The target is ribosomal protein uL29 from the Terrabacteria group: MRPQEIRALSDVELQARLRSVQEELFNLRFQMAIGQLQNYNRLTELKRDIARLKTEMRMRELRRQSA

The starting binder is a nanobody, numbered sequentially along its chain: QVQLVESGGGSVQAGGSLRLSCAASGVTFSIETMGWFRQAPGKQREFVAAIDIGSGITYYADSVKGRFTITRDNAKNTMYLQMDSLKPEDTAVYYCNAVAQLGPNRYKAYWGQGTQVTVSS

Backbone model:
């Protein structure tokens, strides 16, 4: 996901997107455990997306506390 | 470099309960997911339950949802599977599984030796 795409999401959309990415990451880990995963780079991409989504959520929380 | 040891298997009547344990040792800080798979004779290994170590989110196969509960004790690096309302269809060898990240784009799955669960009608 691009940073501009993440910043454009509403708070509700951020939560929904985070849940969706976490579920995809789990499914890929399951595929890896049974020897069927072909694209290990996707695991790393999803972990990066989770970090970016959580960072944006944290920054929004901090801005609210400072207001 | 991760070793997994299952315990708690055995025989029980339909409707009964069992609790499986999986103790992890070795390079355990790299573990991101722990879970359970099972394999009945003549069938493919199937997913049962998993827990994401960082988030605490749990996942269950539809066939066990509402009957099985996965939990984890971080201090002991031990994962548990509480199995309630057991059915003969739950009869299988249950395997503990862990997924670790060993480096950038380097992931590995580890497996235990398995523990037999037999549910008699």

The site is a helical surface of the target with an oily stretch, made of F26, F30, M32, A33 and I34, and positive charges at R29 and K47. The binder lays its framework residues F37, F47 and W111 and its CDR2 residues A50 and Y59 against the oily stretch. Its E32 and D52 form salt bridges with target R29, while CDR3 reaches toward target Y40, L43 and T44. All structures and outcomes here come from computation, and none has been confirmed by experiment.

The first step combines I57L in CDR2 with V99I in CDR3, and it outperforms the starting design in silico. L57 settles against target Q22, which the isoleucine only grazed. I99 keeps the valine's contacts with target R29 and M32 and extends to A33, although binder A109 loses its own contact there. Slightly fuller packing may account for the gain, but neither change can be credited alone. Both enter the working design.

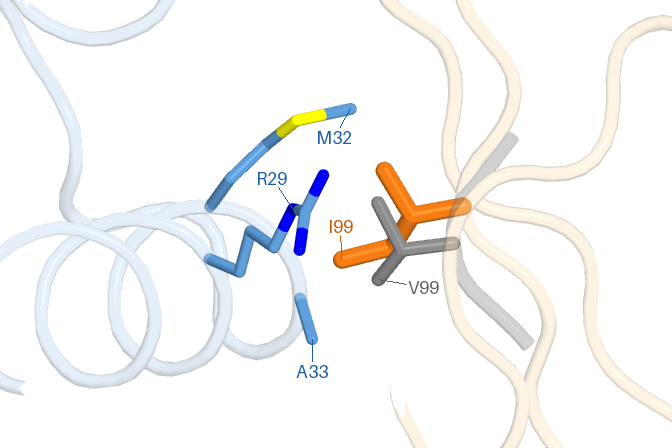
V99I beside target R29, M32 and A33, with the old side chain gray, the new one orange and target residues blue. Here and below, any dashes link polar atoms that lie close in one sampled model; the text counts only contacts that most of the models share.

The next step, I99D with Y107K in CDR3, ranks far lower than the working design and yields no reliable pose. I99 had covered target R29, M32 and A33, while Y107 lay against M32, Y40 and L43 and hydrogen-bonded to T44. Both changes bring charge into largely nonpolar surroundings, where shedding water is probably costly. Neither is kept.

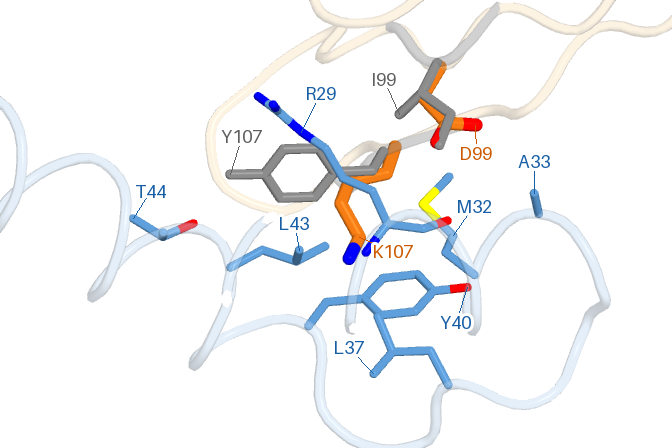
Y107K and I99D overlaid on the earlier pose, near target R29, M32, Y40 and L43.

Pairing E32L in CDR1 with I99W is predicted to diminish binding sharply, and the complex cannot be modelled with confidence. Leucine cannot replace the salt bridges from E32 to target R29 and K47, and tryptophan may be too large for the space I99 fills. Either could be responsible, and both are dropped.

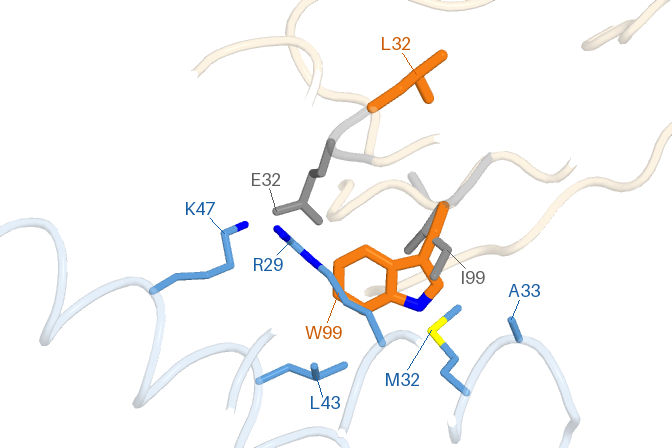
I99W and E32L overlaid on the earlier pose, near target R29, M32, A33 and K47.

Y107K alone is far inferior by the score, again without a dependable pose. This change is therefore sufficient to disrupt the modelled interface. A flexible, charged lysine seems a poor substitute for a flat ring against target M32, Y40 and L43, especially near the positive K47. The tyrosine stays.

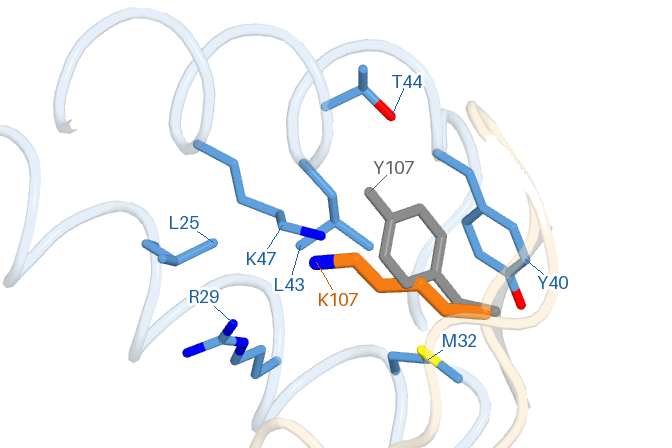
Y107K overlaid on the earlier pose, among target M32, Y40, L43, T44 and K47.

With T33S in CDR1, the design ranks far higher. The threonine hydrogen-bonded to target R29, whereas the serine simply rests against it. Losing a hydrogen bond does not explain such a gain, though removing a methyl group might ease crowding around the arginine. S33 joins the working design.

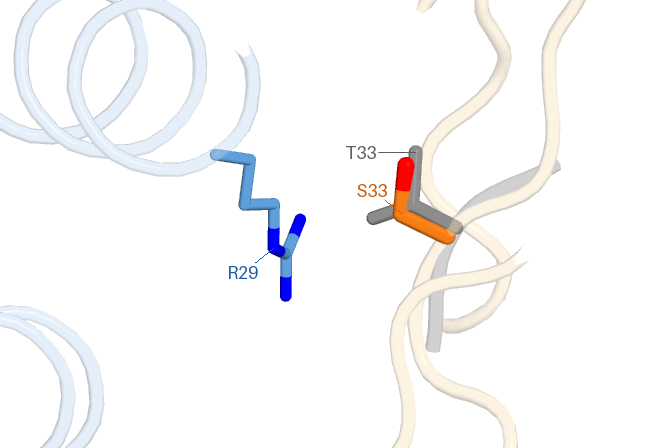
T33S next to target R29.

A step combining G54S in CDR2 with Q101E and P104L in CDR3 is predicted to boost binding. At binder position 101, a hydrogen bond to target K47 becomes a salt bridge. Nearby, binder Y107 gains a hydrogen bond to K47, and N105 shifts its packing from target N41 to T44. Positions 54 and 104 make no lasting target contact before or after. The new charge pair is the most visible explanation, although it is not tested alone. All three changes are carried forward.

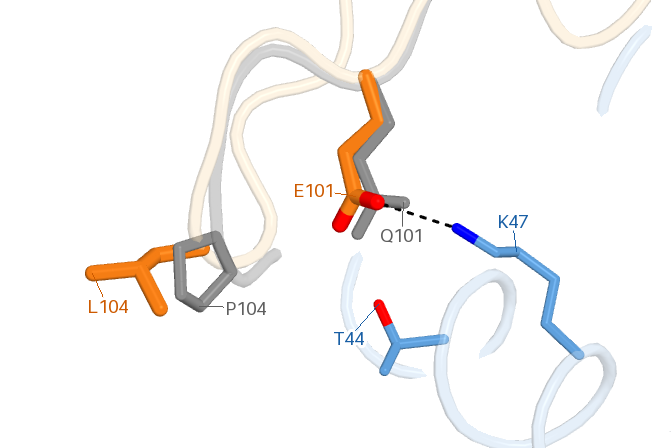
Q101E and P104L with target T44 and K47.

A50I in CDR2 together with A109E in CDR3 underperforms heavily in silico, leaving no trustworthy pose. A50 already meets target F26, so a branched side chain may not fit. A109 lies at the edge of target M32 and A33, which offer a carboxylate no charged partner. Both alanines remain.

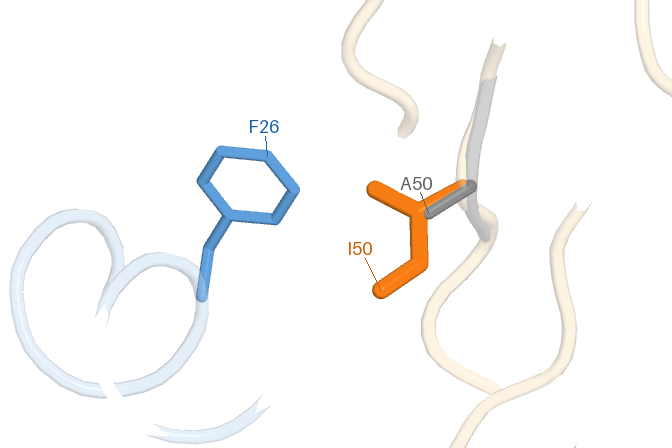
A50I overlaid on the earlier pose, beside target F26.

The combination of S33D and E101R ranks far lower, and its pose is unresolved. Arginine puts a positive charge where E101 paired with target K47, which probably causes repulsion. Aspartate might seem suited to target R29, but binder E32 and D52 already engage that residue and may leave little room for another acid. The pair is discarded.

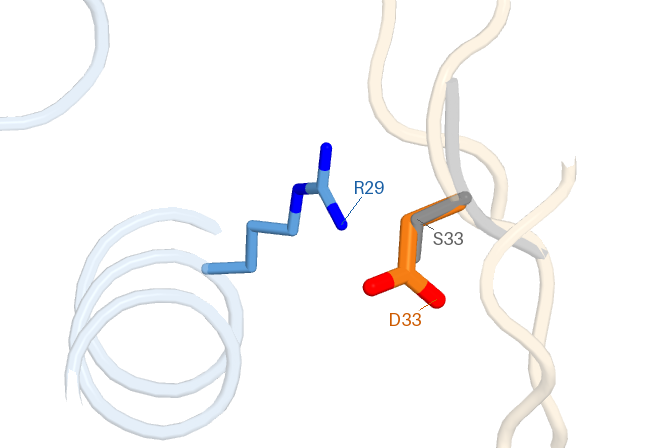
S33D overlaid on the earlier pose, beside target R29.

Restoring two original residues, through S33T and E101Q, is inferior by the score. T33 regains its hydrogen bond to target R29, and the salt bridge from position 101 to target K47 reverts to a hydrogen bond. Among other adjustments, binder Y107 loses its bond to K47 and A50 loses contact with target F26. The result agrees with the earlier steps, and S33 and E101 are retained.

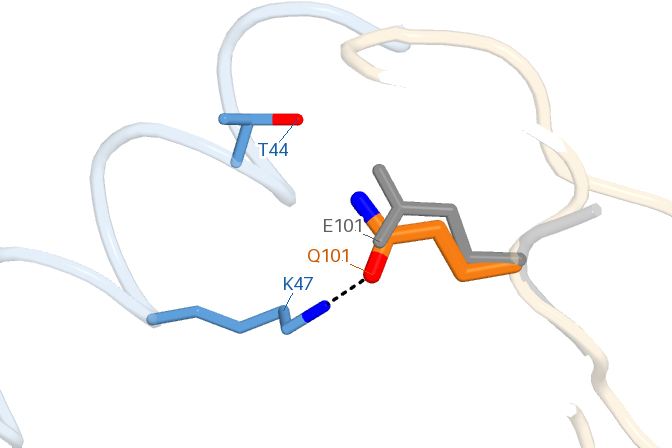
E101Q with target T44 and K47.

Next come S33N, Y59R in CDR2 and N97E in CDR3, which together underperform by a wide margin in silico. N33 still touches target R29, R59 adds contact with F30 and a hydrogen bond to N27 while keeping F26, and E97 presses on A33. However, binder F37, F47 and I99 lose their packing on target F30, F26 and R29, respectively. New contacts made by charged residues seem not to compensate for the disturbed nonpolar fit, and the working design stands.

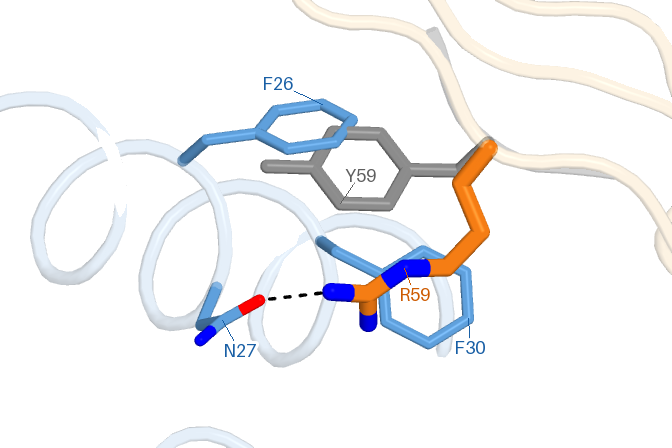
Y59R near target F26, N27 and F30, with the old binder overlaid on the new pose.

A large drop in binding is predicted for L57G, N105H and Y107I together. G57 gives up the contact with target Q22, and H105 loses the asparagine's hydrogen bond and packing at T44. I107 still meets target M32, Y40 and L43 but has no hydroxyl for T44 and K47. The loss may be spread over all three changes, and none is adopted.

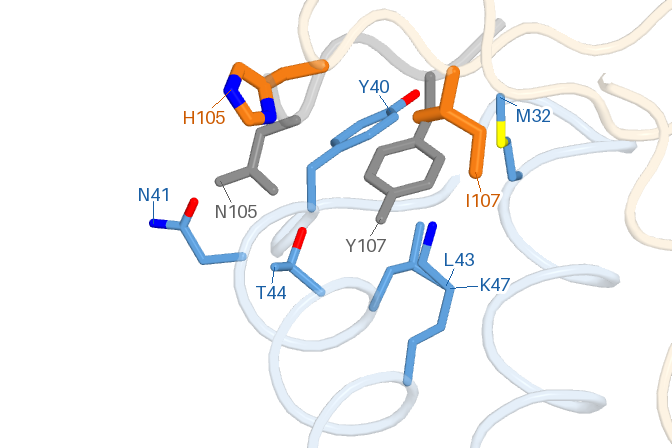
Y107I and N105H near target M32, Y40, L43, T44 and K47.

The single change N97A is far inferior by the score and gives no convincing pose. N97 only brushes target A33, so its target contacts do not explain the result. It may instead support the base of CDR3, and it stays in place.

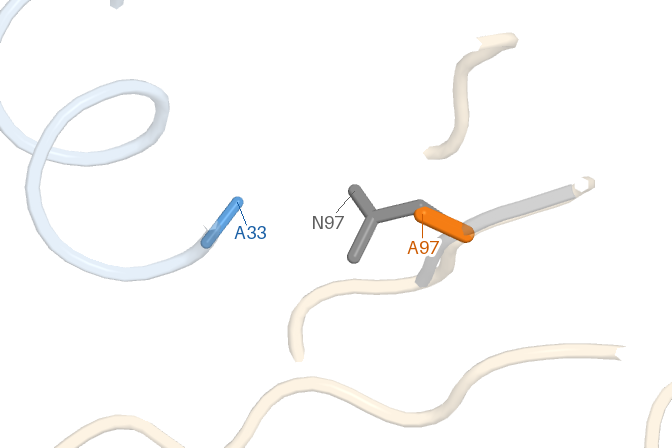
N97A overlaid on the earlier pose, near target A33.

S55Y in CDR2 with I99K ranks far lower. Y55 reaches target F26 and R29, where the serine was only loosely near Q22 and K54. K99 keeps contact with target M32 and hydrogen-bonds to its backbone, but leaves R29. The binder shifts, pulling its S33 off target R29 and its F37 off F30. The added bulk, the positive charge near the arginine or both may displace it, and neither change is kept.

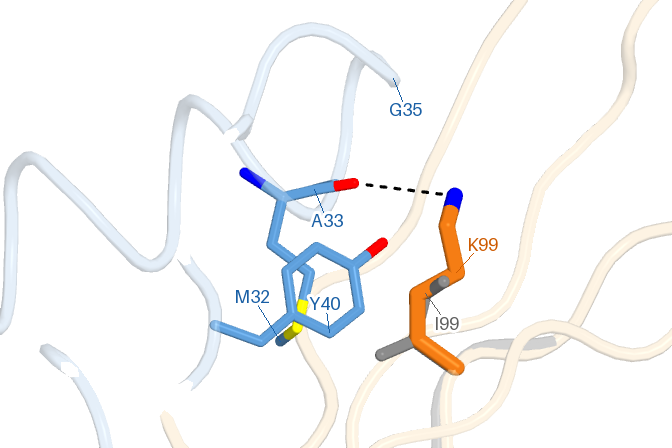
I99K near target M32, A33, G35 and Y40, with the old binder overlaid on the new pose.

On its own, Y107L underperforms greatly in silico. Leucine retains packing on target M32 and L43 but loses Y40 and the hydrogen bonds to T44 and K47. Together with the lysine and isoleucine variants, this suggests that the position needs both a broad ring and a polar tip. Y107 is retained.

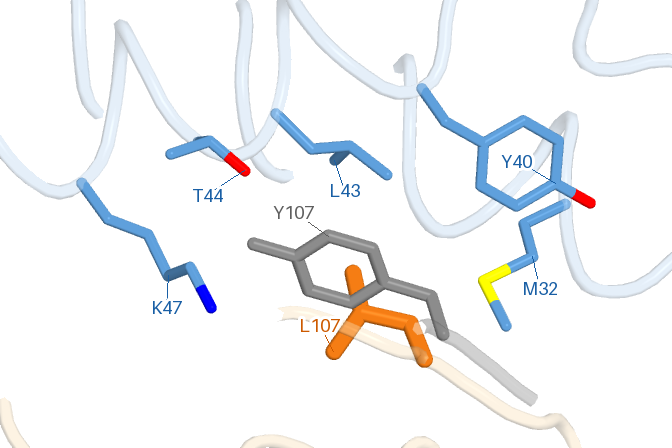
Y107L among target M32, Y40, L43, T44 and K47.

I99K with E101L is predicted to diminish binding greatly. K99 touches target M32 but no longer R29, and L101 makes no stable contact in place of the salt bridge to K47. The binder again moves, its S33 and F37 leaving target R29 and F30. The similar shift in both K99 variants casts suspicion on the lysine, though it is never tested alone. Both changes are set aside.

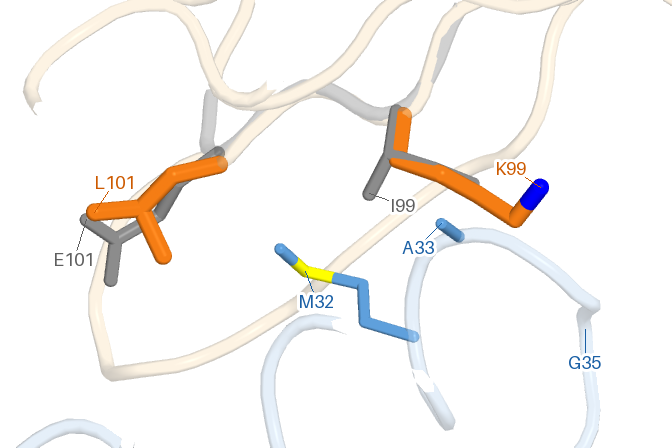
I99K and E101L near target M32, A33 and G35, with the old binder overlaid on the new pose.

The step combining N97W, N105Y and Y107L ranks far below the working design. In an altered pose, W97 lies on target F26 and F30, Y105 on Y40, and L107 on R29, M32 and A33. The hydrogen bonds from binder positions 105 and 107 to target T44 and K47 disappear. Extra aromatic surface apparently fails to replace them, and Y107L is already costly by itself. None is carried forward.

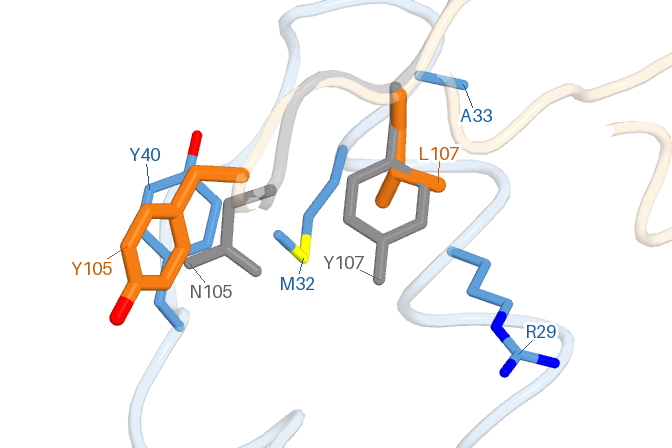
Y107L and N105Y near target R29, M32, A33 and Y40, with the old binder overlaid on the new pose.

Changing CDR2 through L57Q and Y59L is much inferior by the score. Q57 touches target Q22 and F26, and L59 still meets F26, but binder F47 loses F26 and F37 loses A33. The tyrosine ring may help seat the framework on the oily stretch, although the two changes are not separated. Both are dropped.

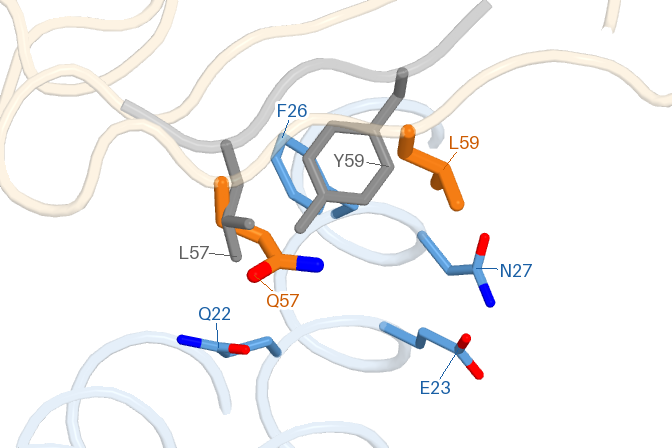
L57Q and Y59L near target Q22, E23, F26 and N27.

The best design overall carries T33S, G54S, I57L, V99I, Q101E and P104L. It ranks far higher than the start and has a confidently predicted interface.

Its sequence is: QVQLVESGGGSVQAGGSLRLSCAASGVTFSIESMGWFRQAPGKQREFVAAIDISSGLTYYADSVKGRFTITRDNAKNTMYLQMDSLKPEDTAVYYCNAIAELGLNRYKAYWGQGTQVTVSS

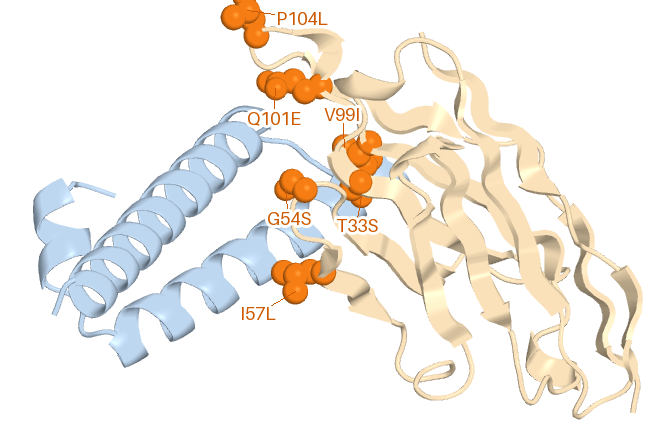
The final complex, with the target pale blue, the binder pale orange and the changed side chains as orange spheres.

The predictions favor a binder that covers this target's oily stretch closely and meets its positive charges with acids. Binder F37, F47, Y59 and W111 supply aromatic surface for target F26, F30 and A33, alongside a small A50 and a medium, nonpolar I99 at target R29 and M32. Binder E32, D52 and E101 pair with target R29 and K47, and L57 packs against Q22.

The clearest preferences, supported by single changes, are serine over threonine at binder position 33, asparagine over alanine at 97, and tyrosine at 107. That tyrosine combines nonpolar packing with hydrogen bonds to target T44 and K47, and N105 also bonds to T44. The predictions disfavor lysine or an aliphatic residue at 107. With less certainty, since these changes come in combinations, they also disfavor charge or great bulk at 99, loss of the acids at 32 and 101, and larger side chains that add contacts while unseating the framework.